Q: What is the target, and where does the antibody sit on it?

A: It is a bacterial protein of the histidine phosphatase family. The modelled site is made mostly of loops, with parts of nearby helices. All structures and binding effects described here are computed predictions rather than laboratory measurements.

Q: The target sequence is: MADDQPPSAPVVIYLTRHAEKNSGPDPALSERGLLRARNIATMLRRAGIAHIYATPFRRAHQTAEALALRMSLTVESYDPGAQAAFARHLLALGGNALVVGHTDTLPELISLLGGTPGMPFLETDFDRVYQLVVAADGLVTTTLLASLP

The starting antibody Fv is: VH: EVQLQESGPSLVKPSQTLSLTCSVTGDSITSDKWSWIRKFPGNKLEYMGYIDPFGQTYYHPSLKSRISITRDTSKNQHYLQLSSVTTEDTATYYCANFIGEYWGEGTLVTVSA VL: DIVLTQSPATLSVTPGDSVSLSCRASQSIDISLHWYQQKSHESPRLLIKYILMRESGIPSRFSGSGSGTDFTLSINSVETEDFGMYFCQQSYSSSVTFGGGTKLEIK

Here is the predicted structure of the unmutated complex.
Amino acid sequence: MADDQPPSAPVVIYLTRHAEKNSGPDPALSERGLLRARNIATMLRRAGIAHIYATPFRRAHQTAEALALRMSLTVESYDPGAQAAFARHLLALGGNALVVGHTDTLPELISLLGGTPGMPFLETDFDRVYQLVVAADGLVTTTLLASLP
Amino acid sequence: EVQLQESGPSLVKPSQTLSLTCSVTGDSITSDKWSWIRKFPGNKLEYMGYIDPFGQTYYHPSLKSRISITRDTSKNQHYLQLSSVTTEDTATYYCANFIGEYWGEGTLVTVSA
Amino acid sequence: DIVLTQSPATLSVTPGDSVSLSCRASQSIDISLHWYQQKSHESPRLLIKYILMRESGIPSRFSGSGSGTDFTLSINSVETEDFGMYFCQQSYSSSVTFGGGTKLEIK
């Protein structure tokens, strides 16, 4: 008899650029950026986030920190130079994730996950939140959401 | 450990096609983007192009009419073809992964009649 | 085409000096700036990727900083093995480019 169990629940991966930042080398988030980071935490509080990743930049980690504190999770660093391996890791991990990256790295990562990155980022695009729903059969649905300022 | 090795001719005549092979061991070529870079006399580097995990290629605009990068995933190799070479294509040719964590030793290719 | 302008073209120093090498991009390249060393008769060697991420095996005297269009490679207490060429490279555009290089030489 063929397996007639319902398919496994999809894995949902959320991807966003770091929020607004100050100037300078490896800058922290600005006051606007900190507010956006808190609003992302509110937005995703019921999304079942089990894993949080950011590139090893202060602004990327800080964008994820409000959600991480709220969910009692740590923000894990990932290497933006090894995105094919990271995409495979995310797809194998089991459980929903938030990933914080950059304008120049996120489109490729979204594509590696099977999603659709759409239009390139403008320098002022801080509010894109990509929701990738990865079904058990590998079909990926991309929805572009917006975080509040 | 990942290792790269270039192979191919060291001398090519003008108007011919330069063909080089990069053999990769220690990783699958579908796990990264793989590049060709050349160094001219005078210590100038040119990033010629790369092939991504999906097989899509990206080339330096000055080379687009003459360059082809391909791969054979069963042999774990990627290839450079540069057509219609001139003496200005004399350079040391390197294969590398995209961000240059791993490099071949380089091979000097001289274009000369 | 994104142009990377490195300065100075040549930097003459005594071992033990601390130095900074500049790379300026013709447009913003976010984090996609990498630094390489190349000594005579050797392949290039990645030092720093994505502005500030030091590669495994690279001494801690090398560090990177910057954002947007202005980037710096710093070498604290130059050692004799550090002399050679230094290149920055951007990977922001699919038309990847290198800077023109800085030669670090003994005074």

How are residues identified?

A: Numbering is sequential along each chain, not by an antibody scheme. Binder residues are marked VH or VL, and all others belong to the target. The starting design is the current lead until another beats it.

Q: True or false: VL Y50E with VL Y92Q makes the antibody a weaker binder.

A: True, it is predicted to be far weaker. In the current lead, VL Y50 rests against target F57, P80 and G81 and hydrogen-bonds to the P80 backbone, while VL Y92 touches D104. The edited design has no reliable pose, so its contacts are unknown, and this pair alone cannot show which edit is responsible.

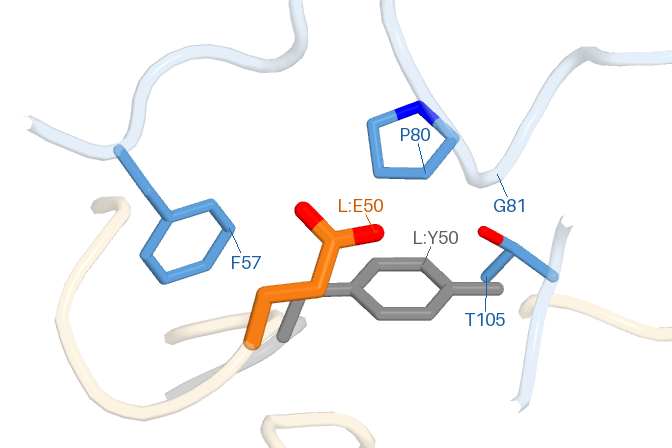
VL Y50E, overlaid on the earlier pose near target F57, P80 and G81, with the old side chain gray, the new one orange and target residues blue. Only one of the repeated predictions is pictured each time, with dashes for its possible hydrogen bonds; a bond that most other predictions lack is treated as absent in the text.

Q: Which direction does binding move with VH P53Y and VL I31D?

A: Predicted binding stays about flat, so neither edit is kept. VH P53 only grazes target L112, whereas the tyrosine lies against A84, E108 and L112. At VL 31, aspartate keeps the F57 contact, forms a salt bridge with R59 and hydrogen-bonds to H102, but gives up isoleucine's packing on P80, H102 and T105 and its backbone bond to D104. Neighbouring VL D30 and VL S32 also lose contacts, so gains and losses may cancel.

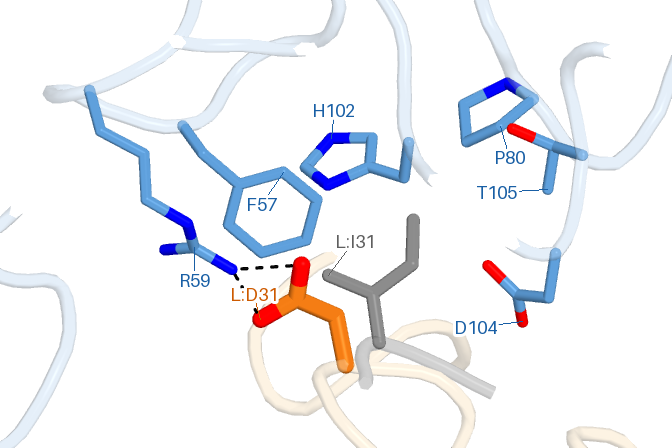
VL I31D among target F57, R59, P80, H102, D104 and T105.

Q: Is the binder improved by VH S31R with VH K33Y?

A: It appears not; predicted binding worsens sharply. VH S31 merely brushes target A84 and R88, but VH K33 forms a salt bridge with E108 that tyrosine cannot make. Losing it is a plausible cause, although the edits come together and the design has no dependable pose.

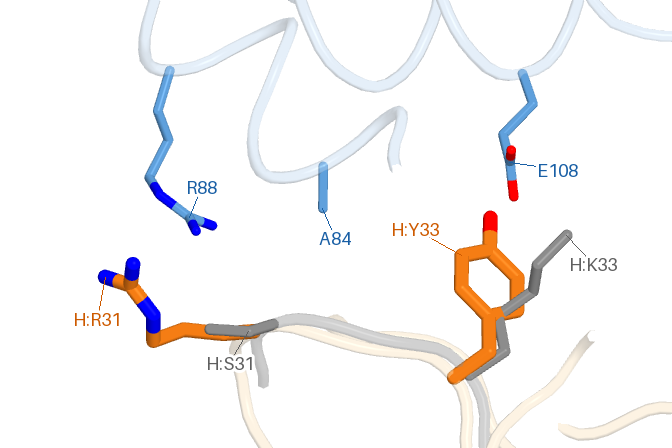
VH K33Y and VH S31R, overlaid on the earlier pose near target A84, R88 and E108.

Q: For VL D30E, what is the direction of any change in binding?

A: No clear change is predicted, and the current lead stays. The longer side chain trades a salt bridge with target R59 for one with R17. It still hydrogen-bonds to T103, though no longer to its backbone, and now sits near the like charge of E123 as well as D104. It looks like an even exchange.

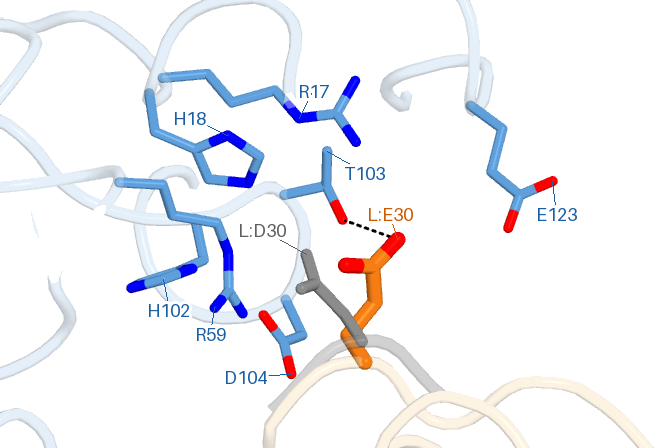
VL D30E near target R17, R59, T103, D104 and E123.

Q: Is VL Y50I worth pursuing for binding?

A: No, it is predicted to bind far worse, and no trustworthy pose emerges. Isoleucine is hydrophobic but lacks the flat ring that covers target F57, P80 and G81, and its side chain cannot hydrogen-bond to the P80 backbone. Hydrophobicity alone seems insufficient here.

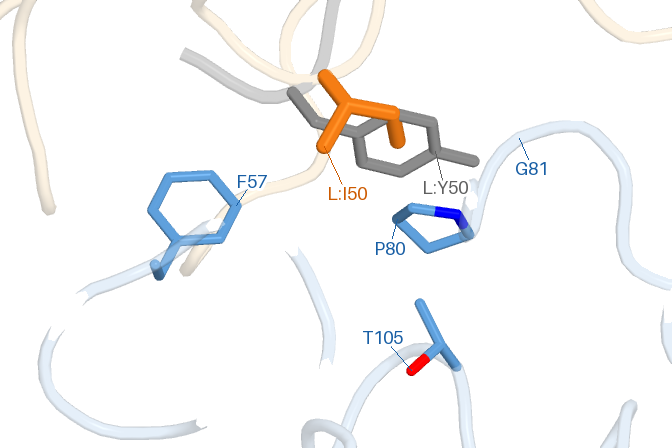
VL Y50I beside target F57, P80, G81 and T105.

Q: True or false: VL Y50E with VL L52I weakens binding.

A: True, modelled binding falls steeply, leaving the pose uncertain. VL L52 normally touches target D26 and F57, and the effect of changing it cannot be separated out. Since replacing VL Y50 alone can cause such a fall, the missing tyrosine is the likelier cause.

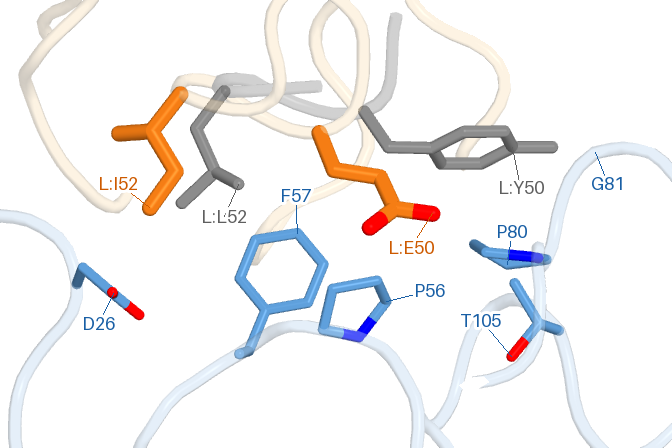
VL Y50E and VL L52I, overlaid on the earlier pose near target D26, P56, F57 and P80.

Q: Which way does binding move with VL Y50S?

A: Far downward in the prediction, again without a reliable pose. Serine keeps a hydroxyl but is probably too short to reach the target's P80 backbone or cover F57. The starting design remains the current lead.

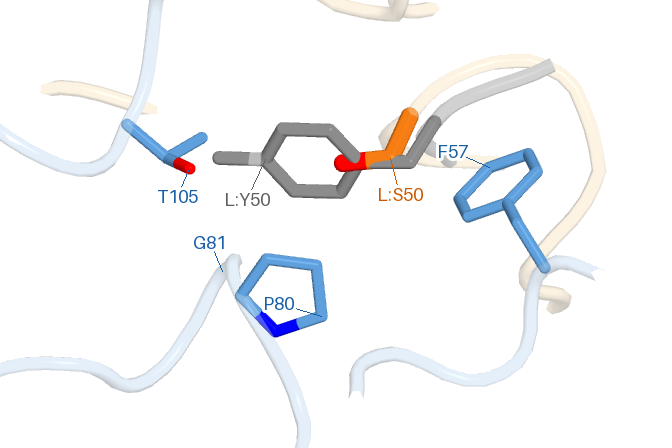
VL Y50S beside target F57, P80, G81 and T105.

Q: Is the binder improved by VL L52F with VL Y92F?

A: It appears so; predicted binding rises, and this design becomes the current lead. VL F52 sits against target P56 and F57, where leucine met D26 and F57. VL F92 touches D104 as the tyrosine did. An aromatic ring plausibly suits the proline and phenylalanine surface, but neither edit can take sole credit. The gain comes despite lost hydrogen bonds from VL D30 to T103 and from the VL I31 backbone to D104.

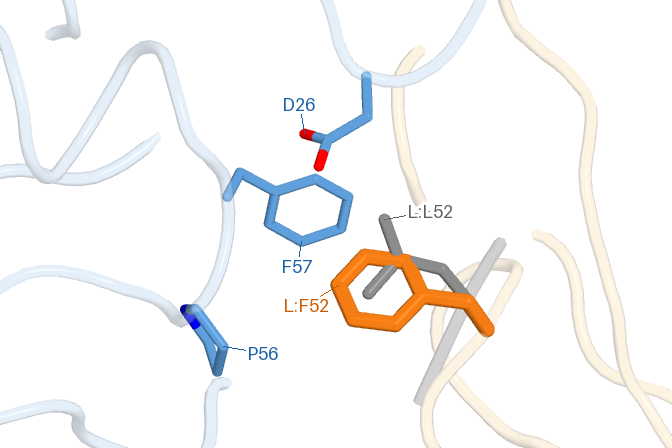
VL L52F beside target D26, P56 and F57.

Q: For VL S32P with VL M53L, in which direction does binding change, if at all?

A: Downward: predicted binding deteriorates, and both edits are dropped. Proline touches target D104 but loses serine's hydrogen bond to it. Leucine reaches only P56, whereas the longer methionine also meets D79 and P80. Either loss could matter, and a new contact between VL F52 and D26 evidently does not compensate.

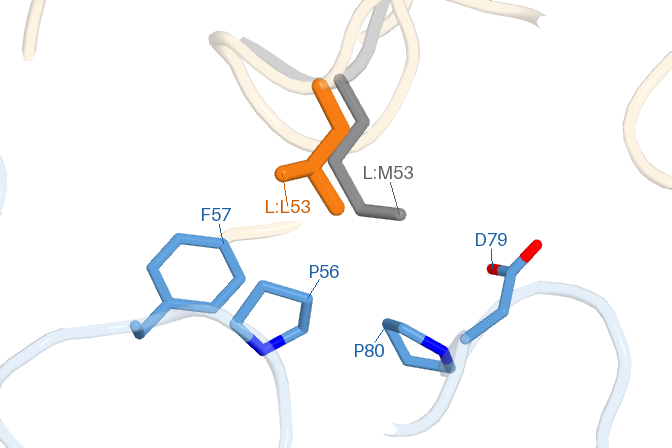
VL M53L near target P56, F57, D79 and P80.

Q: Is VH P53Y on its own worth pursuing?

A: Yes, it is predicted to bind far better and becomes the current lead. Proline makes no steady contact here, while tyrosine spreads across target A84, E108 and L112, apparently covering unused helical surface. This suggests that VL I31D masked the benefit earlier, although the VL background has also changed since then.

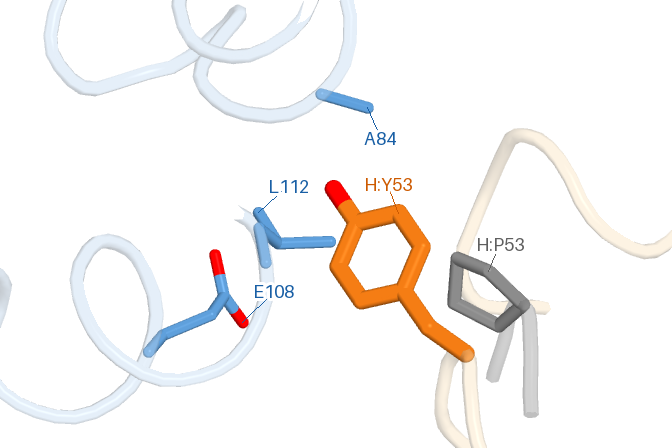
VH P53Y beside target A84, E108 and L112.

Q: True or false: VL D30E with VL L33F makes a weaker binder.

A: False, it is predicted to be stronger, and both edits join the current lead. Glutamate moves the salt bridge from target R59 to R17 and rests against T103 and D104, though near the like charge of E123. VL I31 regains its packing on P80 and T105 and its backbone bond to D104. Neither residue at VL 33 steadily touches the target. Since VL D30E alone was neutral on the starting design, phenylalanine may help by shaping the loop, but the contacts do not establish that.

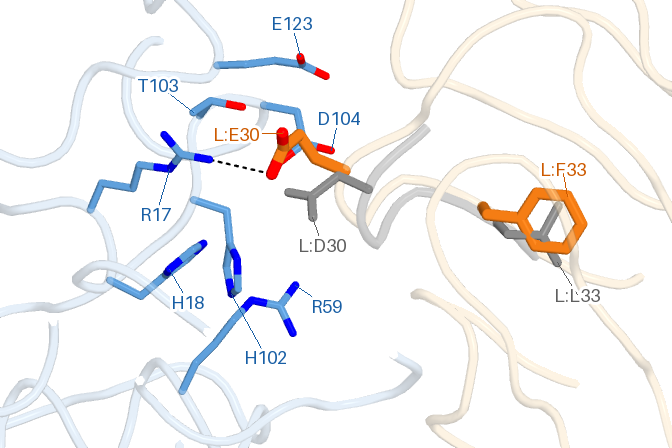
VL D30E and VL L33F with target R17, R59, T103, D104 and E123.

Q: Which direction does binding move with VL K49R and VL Y50W?

A: Sharply downward in the prediction, so the current lead stays. Arginine preserves the salt bridge with target D79. Tryptophan still covers F57, P80 and G81 but lacks the hydrogen bond to the P80 backbone. VL F52 loses P56, and VL M53 trades D79 and P80 for F57, while VL E30 gains hydrogen bonds to H18 and H102. The bulkier residues may displace their neighbours, though their separate effects are unknown.

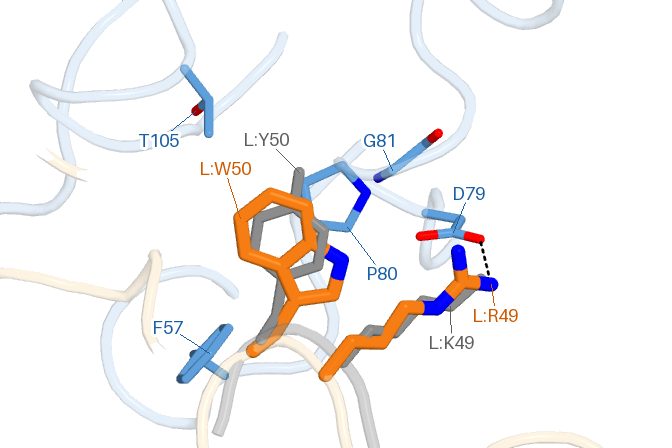
VL Y50W and VL K49R near target F57, D79, P80 and G81.

Q: Is the binder improved by VH Y53L with VH F54I?

A: It appears not; computed binding worsens, and the rings are retained. Leucine only skims target A84 and L112, where tyrosine packed against them and E108. Isoleucine loses phenylalanine's contact with S111 and L112. The smaller side chains seem unable to span the gap, and a new hydrogen bond from VL E30 to H18 does not make up for it.

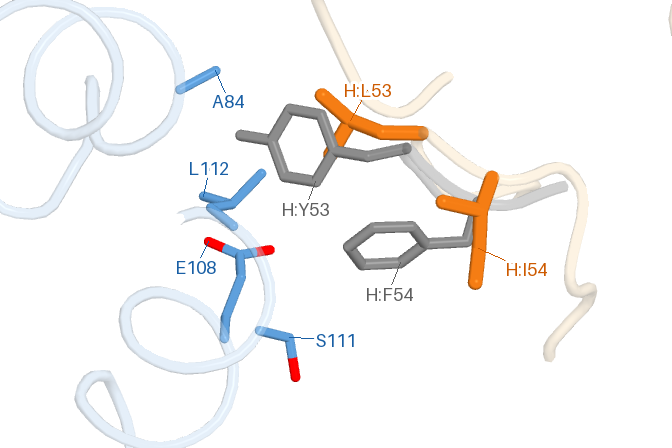
VH Y53L and VH F54I near target A84, E108, S111 and L112.

Q: For VL S32R with VL Y50G, what is the direction of any change?

A: Downward: predicted binding deteriorates greatly, and neither edit is kept. Like serine, arginine hydrogen-bonds with target D104, and it adds packing on D104 and T105 and a salt bridge with E108. VL E30 also gains contacts with H18 and H102. Glycine, however, scarcely reaches F57, and VL M53 loses D79. Losing the tyrosine's packing and hydrogen bond probably outweighs the gains, though arginine's own effect is unresolved.

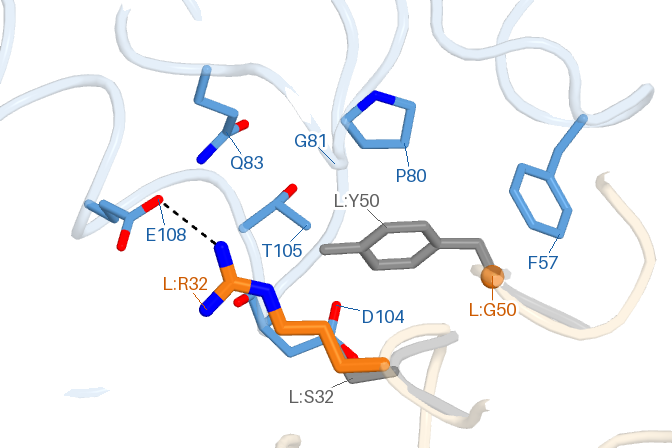
VL S32R and VL Y50G among target F57, P80, G81, D104, T105 and E108.

Q: Is VL I51F worth pursuing for binding?

A: No, it is expected to bind worse. Phenylalanine presses against target F57, which isoleucine hardly touches, while VL E30 loses its packing on D104. The added bulk may disturb nearby loops, but the contacts do not clearly explain the decline.

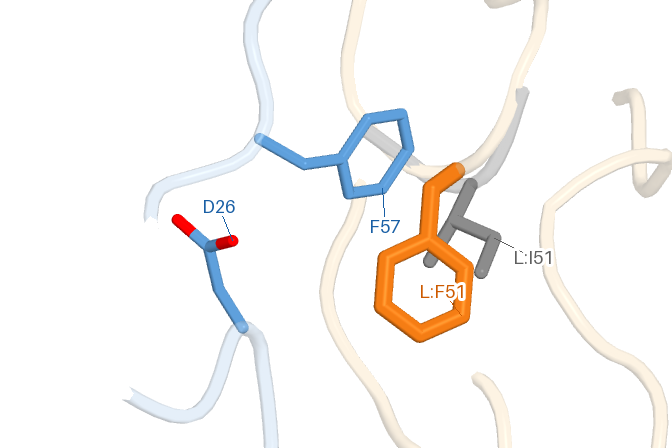
VL I51F near target D26 and F57.

Q: Which design is best overall?

A: It is the one carrying VH P53Y with VL D30E, L33F, L52F and Y92F. It is predicted to bind far better than the start, with a confidently modelled interface.

Its sequence is: VH: EVQLQESGPSLVKPSQTLSLTCSVTGDSITSDKWSWIRKFPGNKLEYMGYIDYFGQTYYHPSLKSRISITRDTSKNQHYLQLSSVTTEDTATYYCANFIGEYWGEGTLVTVSA VL: DIVLTQSPATLSVTPGDSVSLSCRASQSIEISFHWYQQKSHESPRLLIKYIFMRESGIPSRFSGSGSGTDFTLSINSVETEDFGMYFCQQSFSSSVTFGGGTKLEIK

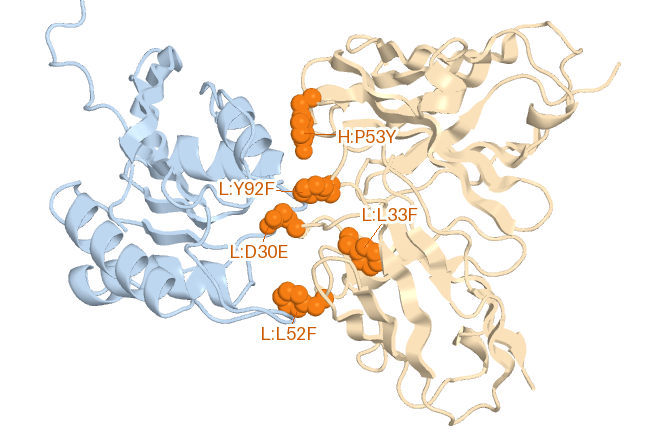
The whole final complex, with the target pale blue, the binder pale orange and side chains that differ from the start as orange spheres.

Q: What does this target want from a binder?

A: The predictions favor tyrosine at VL 50, with its ring on target F57, P80 and G81 and a hydrogen bond to the P80 backbone. VL F52 and VL M53 extend that packing to P56. They also favor aromatic rings at VH 53 and 54 against the helical surface around L112, with VH Y53 the clearest single gain.

Around these patches, the best design pairs VH K33 with target E108, VL K49 with D79 and VL E30 with R17. It keeps hydrophobic VL I31 against F57 and P80, and VL S32 hydrogen-bonded to D104.

The predictions argue most strongly against replacing VL Y50, and also against phenylalanine at VL 51. Paired edits suggest, less certainly, that a design should avoid shrinking the VH rings, removing the charge at VH 33, shortening VL M53 or putting proline at VL 32.